# Minibinder mutations against dynein light chain

The target is dynein light chain from Protostomia.

Target sequence: MNNSVIKNADMSHQMQKHALAVGIDSVRKYELEKDIADQLKKEFDTRYGPTWHCIVGRNFGSSVTHEPDSFIYFYVEKYAVLLYKSG

Starting binder: SLRELVAEMYRAYLATLGKSPEARRRAVRSFAYDVVVIILEEMEEEPNVEKMKKRYDELKKEIEELAKGRGEEFKKFLEEVLEKALEIIEGKN

Modelled complex:
């Protein structure tokens, strides 16, 4: 749990902590950013229903439209993680 | 409440009977995340591994007590959930 921080969220506090837990687990399991993103998306699709999108990288800008209460942007270690529901 | 969480885990455990091992693994992982969330919600400051492990030990005892009388196979399911939660807290696979 060291070195993680939520930068921006439109999401319940419980869901935010869930995203952090999945993020920490995924970063430790997978080397590739695409595999980390896939795990986060799949976990959130399963738990909260489709359709979630996830982007994992080091430095990126983003502009997305998301459903209410379904957006988080956070860091886990060196990774920036964008996770949101749209569609 | 922890009592409600244990009840939900029991129902989920029963729902995995007769299904694929993947269904069990998904349930275990999902509840492990719930355990981690509970620990994080009880911390007002930035969490660290040692504080989380201390709370985990207390929570494990509470969950095991609430699960008494539900059989050895459910006890094994709970052990899997708790072990996965600890892996997440410590950063082990």
């Amino acid at each position: 749990m060291n070195n993680s921080v939520i930068k921006n969220a439109d999401m319940s506090h419980q869901m935010q902590k869930h995203a952090l837990a999945v993020g920490i687990d995924s970063v430790r399991k997978y080397e590739l950013e695409k595999d980390i993103a896939d795990q986060l998306k799949k976990e959130f699709d399963t738990r909260y229903g489709p359709t979630w999108h996830c982007i994992v990288g080091r430095n990126f800008g983003s502009s997305v439209t998301h459903e209410p209460d379904s957006f988080i942007y956070f860091y886990v270690e060196k990774y920036a993680v964008l996770l949101y529901k749209s569609g | 409440s922890l009592r409600e969480l244990v009840a939900e885990m029991y129902r989920a455990y029963l729902a995995t009977l007769g299904k694929s091992p993947e269904a069990r693994r998904r349930a275990v992982r999902s509840f492990a995340y719930d355990v981690v969330v509970i620990i994080l919600e009880e911390m007002e400051e930035e969490p660290n591994v040692e504080k989380m492990k201390k709370r985990y030990d207390e929570l494990k005892k509470e969950i095991e007590e609430l699960a008494k009388g539900r059989g050895e196979e459910f006890k094994k399911f709970l052990e899997e959930v708790l072990e996965k939660a600890l892996e997440i807290i410590e950063g082990k696979n």

All structures and outcomes here are computed rather than measured, with each effect judged by comparing scores of predicted interfaces.

## Binder helices 2 and 3

Problem 1. Binder Asp34 forms a salt bridge with target Arg47. What does glutamate in place of Asp34 do?

Solution. It is predicted to be highly damaging, so the starting design remains the parent, the best design so far. No reliable complex emerges. Since the charge is unchanged, side-chain length probably matters.

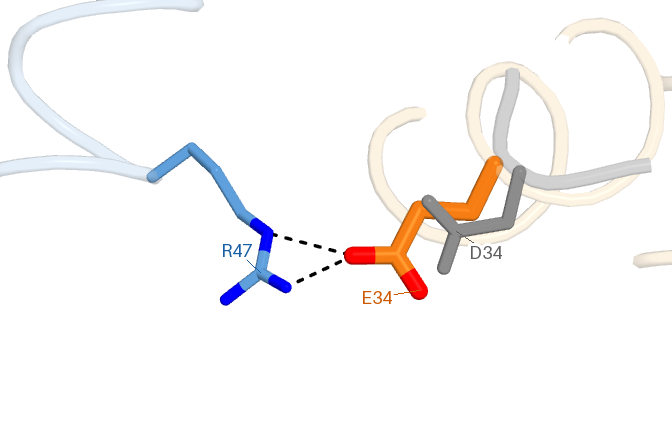
Glutamate (orange) in place of Asp34 (gray), with target Arg47 (blue). Throughout, dashed lines are the polar contacts of just the one model drawn; the description keeps to bonds found in a majority of the models.

Problem 2. Binder Met52, in helix 3, has no consistent target contact. How does tyrosine in place of Met52 fare?

Solution. The variant is inferior by the score, and its placement is uncertain. Interface contacts do not explain the loss.

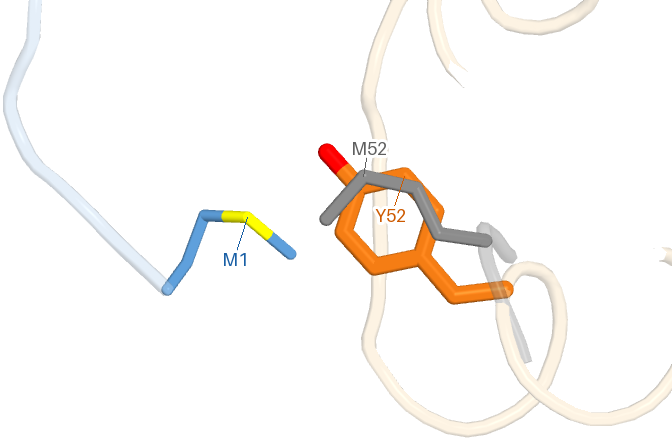
Tyrosine in place of Met52, with target Met1.

Problem 3. What about tryptophan in place of Asp34, the partner of target Arg47?

Solution. This is far inferior by the score, with no convincing docking. A bulky, neutral ring cannot form the salt bridge, which likely contributes.

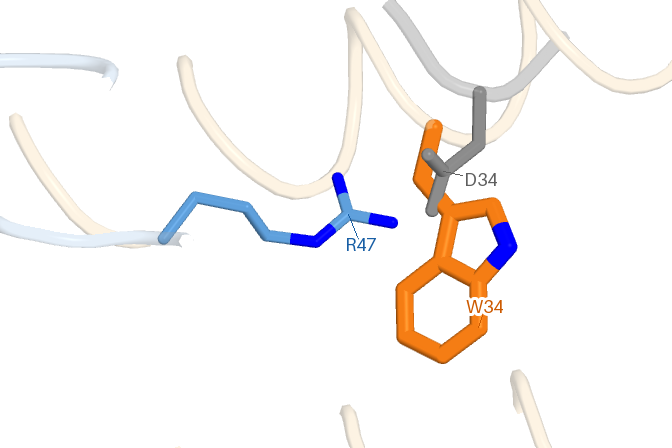
Tryptophan in place of Asp34, with target Arg47.

Problem 4. Binder Arg29 lies near another positive residue, target Lys29. What follows from histidine in place of Arg29?

Solution. The mutation is predicted to be damaging, leaving the binder's position unresolved. Easing the repulsion might seem helpful, so the contacts offer no explanation.

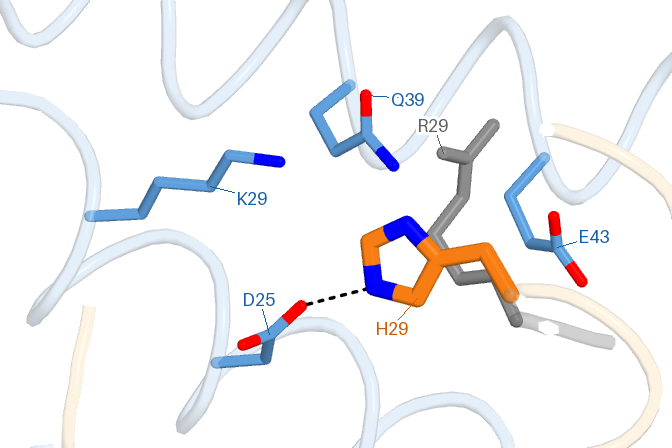
Histidine in place of Arg29, with target Asp25, Lys29, Gln39 and Glu43.

Problem 5. Binder Val36 rests against target Ala21. How does tryptophan in place of Val36 compare?

Solution. Severe damage is predicted, and no clear binding arrangement remains. There is probably too little room between the helices for the ring.

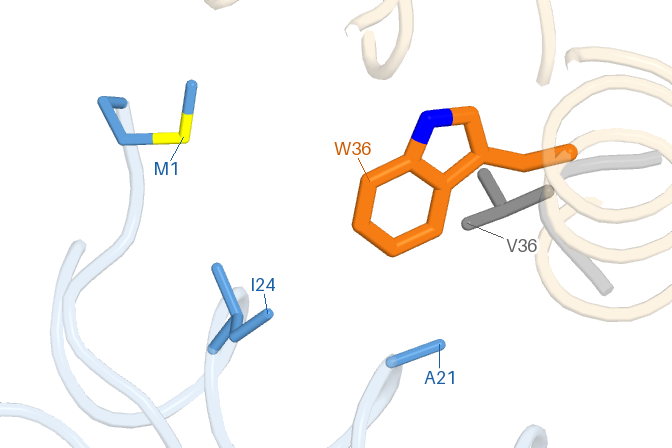
Tryptophan in place of Val36, with target Met1, Ala21 and Ile24.

Problem 6. Binder Leu40 lies against target Lys17. What happens with proline in place of Leu40?

Solution. By the score it is far inferior, and the complex cannot be modelled reliably. Proline lacks the backbone hydrogen bond donor that a helix uses and may distort helix 2.

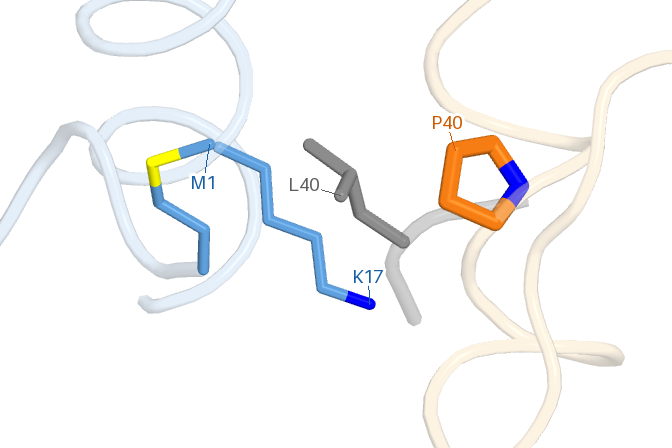
Proline in place of Leu40, with target Met1 and Lys17.

Problem 7. Binder Glu41 also touches target Lys17. What does leucine in place of Glu41 do?

Solution. It is predicted to be highly advantageous, and this variant becomes the parent. Leu41 keeps the Lys17 contact and adds target His13 and Gln14. Although polar, these residues offer carbon-rich surfaces that apparently suit a hydrophobic neighbour.

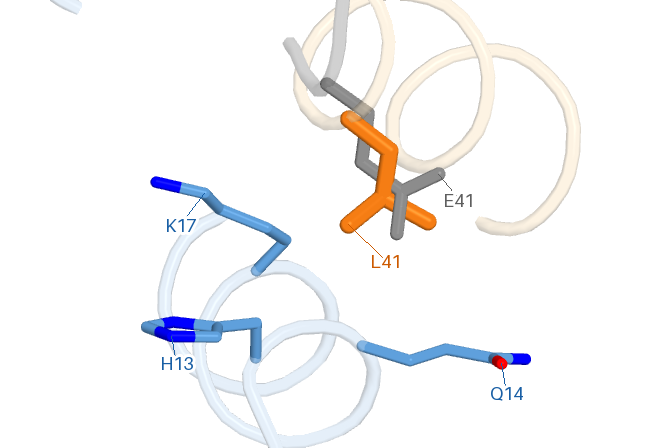
Leucine in place of Glu41, with target His13, Gln14 and Lys17.

## Binder helices 4 and 2

Problem 8. This round puts arginine in place of Glu87, valine in place of Ile89, isoleucine in place of Gly91 and phenylalanine in place of Lys92. Ile89 has no regular target partner, while the others graze target Arg28. What results?

Solution. The combination is superior by the score and is carried forward. Binder Ile91 meets target Ile24 and Arg28 and makes a backbone hydrogen bond to Asn3. Binder Phe92 also meets Ile24, while Arg87 and Val89 make no lasting contact. Covering Ile24 may help, but this round isolates no single mutation.

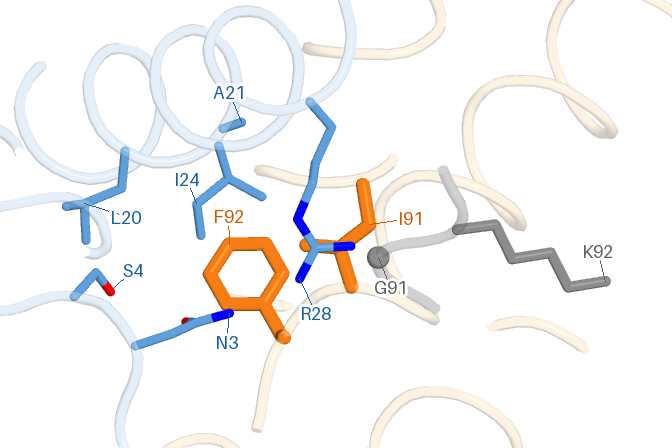
Phenylalanine in place of Lys92 and isoleucine in place of Gly91, overlaid on the new pose with target Asn3, Ile24 and Arg28.

Problem 9. Consider aspartate in place of Ser30, lysine in place of Asp34, serine in place of Val37 and isoleucine in place of Leu41. In the parent, Ser30 hydrogen-bonds to target Glu43, Asp34 pairs with target Arg47, Val37 touches target Lys17 and His18, and Leu41 covers target His13, Gln14 and Lys17. How does the set fare?

Solution. It is predicted to be very damaging. The binder docks differently, with Asp30 against target Glu77 and Lys78, and Ile41 against target Arg28. Reversing the charge facing Arg47 is one plausible cause among the four changes.

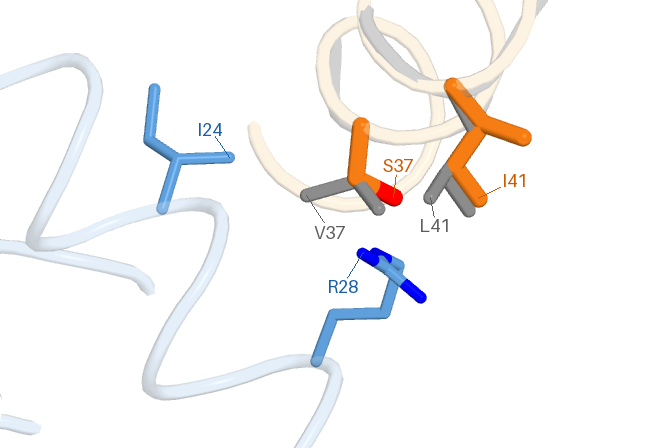
Isoleucine in place of Leu41 and serine in place of Val37, overlaid on the new pose with target Ile24 and Arg28.

Problem 10. Binder Ile91 contacts target Ile24 and Arg28, with a backbone hydrogen bond to Asn3. What does glycine in place of Ile91 do?

Solution. The reversion is predicted to be advantageous and gives the new parent. Gly91 retains only the Asn3 bond. Elsewhere, binder Tyr33 gains a hydrogen bond to target Gln39, and binder Glu46 touches and hydrogen-bonds to target Asn2. Removing bulk may let the binder settle more favorably, so round 8's gain apparently comes from among its other mutations.

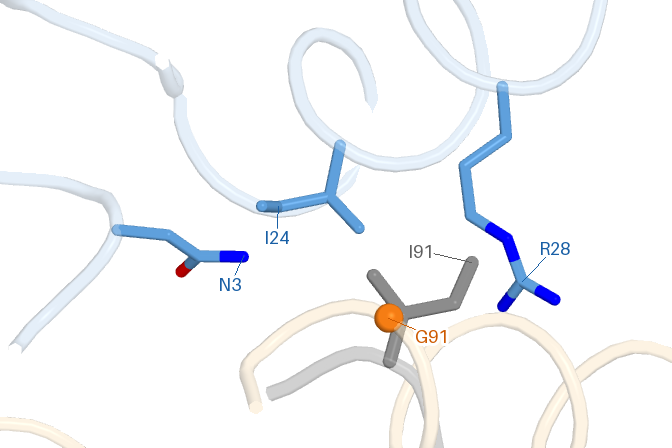
Glycine in place of Ile91, with target Asn3, Ile24 and Arg28.

Problem 11. Take histidine in place of Arg29, aspartate in place of Ser30, tryptophan in place of Asp34 and aspartate in place of Arg87. The parent has Arg29 near target Lys29, Ser30 and Asp34 bonded to target Arg47, and a backbone hydrogen bond between Arg87 and target Arg28. What happens?

Solution. The variant is far inferior by the score and has no dependable placement. His29 and Trp34 are each damaging alone in earlier rounds, so both probably contribute.

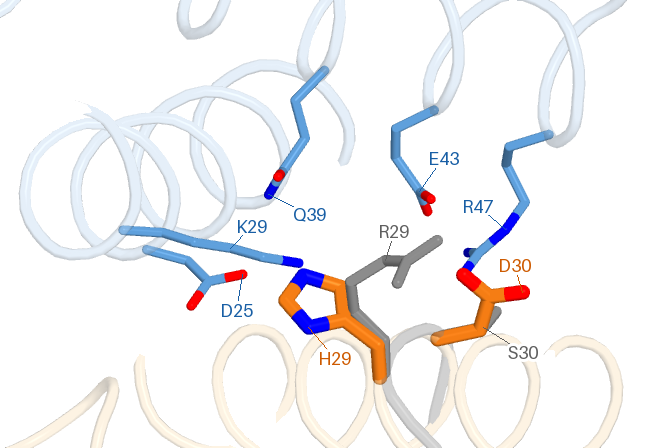
Aspartate in place of Ser30 and histidine in place of Arg29, overlaid on the parent's pose with target Lys29, Glu43 and Arg47.

Problem 12. This round combines glutamate in place of Arg26, tyrosine in place of Ser30, threonine in place of Asp34 and lysine in place of Arg70. Of these, only Ser30 and Asp34 consistently engage the target, both at Arg47. What is the effect?

Solution. Heavy damage is predicted, with no well-defined complex. Changing both partners of Arg47 is a likely reason, though the mutations are not separated.

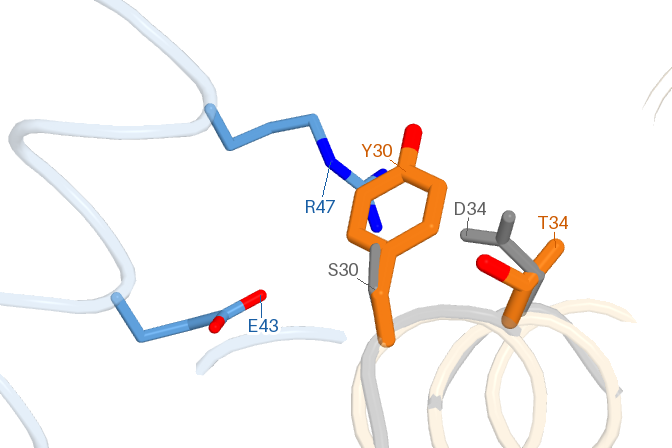
Tyrosine in place of Ser30 and threonine in place of Asp34, overlaid on the parent's pose with target Glu43 and Arg47.

## The tip of helix 4 and the middle of helix 2

Problem 13. Binder Phe92 sits against target Leu20 and Ile24. How does isoleucine in place of Phe92 compare?

Solution. It is inferior by the score. Ile92 keeps Ile24 and gains a backbone hydrogen bond to target Ser4, but loses Leu20. Binder Glu46 and Gly91 also lose their bonds to target Asn2 and Asn3. The smaller, branched side chain seems unable to span the hydrophobic patch.

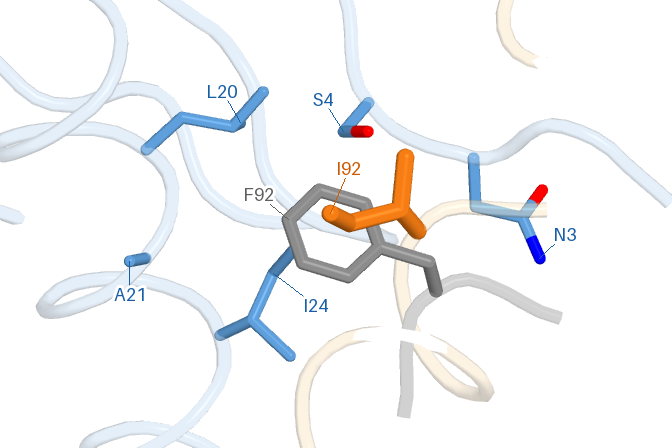
Isoleucine in place of Phe92, with target Ser4, Leu20 and Ile24.

Problem 14. Binder Glu90 only brushes target Arg28. What comes of tryptophan in place of Glu90?

Solution. The mutation is predicted to be tolerated, with little change, and the parent is kept. Trp90 finds no stable partner, and binder Glu46 loses its packing against target Asn2. Position 90 probably contributes little to the interface.

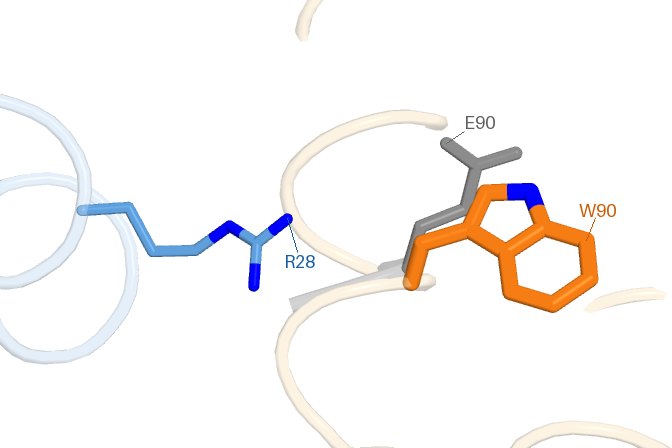
Tryptophan in place of Glu90, with target Arg28.

Problem 15. What about methionine in place of Phe92, whose ring covers target Leu20 and Ile24?

Solution. By the score, this is far inferior. Met92 touches target Met1 and Ile24 but misses Leu20. Binder Pro47 also gains contact with Met1, while binder Tyr33 and Glu46 lose their bonds to target Gln39 and Asn2. A flexible chain may seat this end less well than a flat ring.

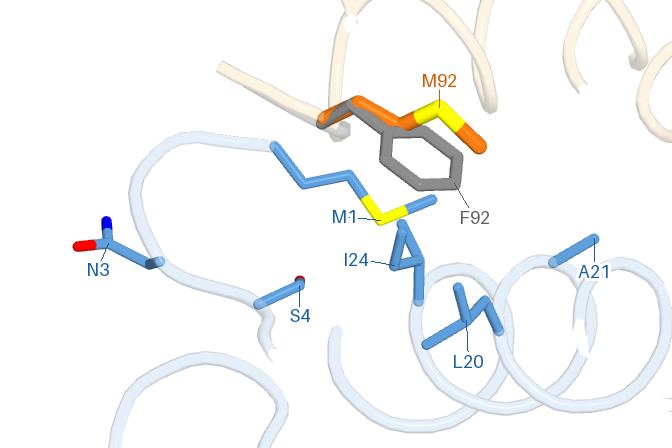
Methionine in place of Phe92, with target Met1, Leu20 and Ile24.

Problem 16. Binder Tyr33 nestles among target His18, Ala21, Val22, Asp25 and Glu43, hydrogen-bonding to Asp25 and Gln39. What does glutamine in place of Tyr33 do?

Solution. It is predicted to be severely damaging. The binder shifts, and Gln33 keeps only the hydrogen bond to Asp25. That bond apparently cannot make up for the ring's broad packing.

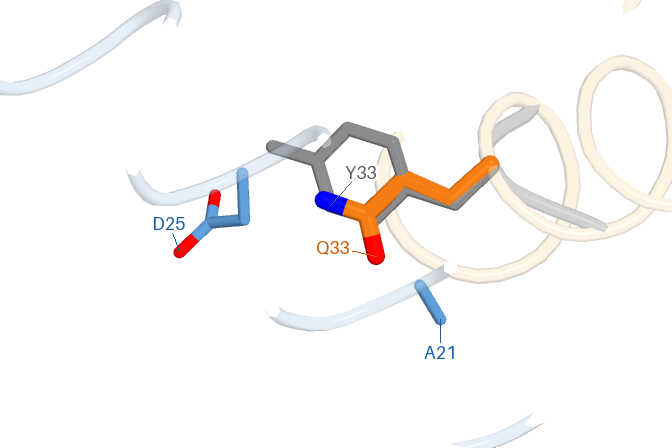
Glutamine in place of Tyr33, overlaid on the new pose with target Ala21 and Asp25.

## The whole interface

The best design comes from round 10 and is far superior to the start by the score. It carries the mutations to Leu41, Arg87, Val89 and Phe92.

Final binder: SLRELVAEMYRAYLATLGKSPEARRRAVRSFAYDVVVIILLEMEEEPNVEKMKKRYDELKKEIEELAKGRGEEFKKFLEEVLEKALRIVEGFN

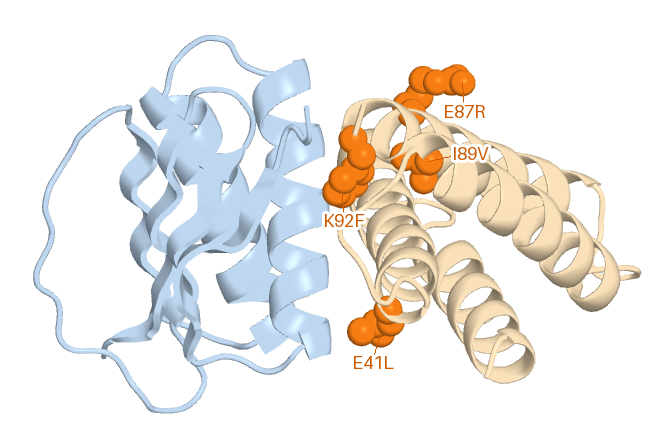
The final complex, with the target pale blue, the binder pale orange and side chains that differ from the start as orange spheres.

The predictions favor a mostly hydrophobic face on binder helix 2: tyrosine at 33 for packing and hydrogen bonds, compact valines at 36 and 37, and leucines at 40 and 41 beside target Lys17. Target Arg47 is best served by a short, acidic aspartate at 34, accompanied by binder Ser30, although neither Ser30 nor Val37 is varied alone. On helix 4, they favor glycine over isoleucine at 91, and phenylalanine at 92 to span target Leu20 and Ile24. Binder Lys84 pairs with target Asp25, and binder Ile88 packs nearby, but neither is tested.

The predictions disfavor lengthening Asp34 or removing its charge, a bulky ring at 36, proline at 40, and giving up the rings at 33 and 92. Histidine at 29 and tyrosine at 52 also fare poorly, for reasons the contacts do not reveal.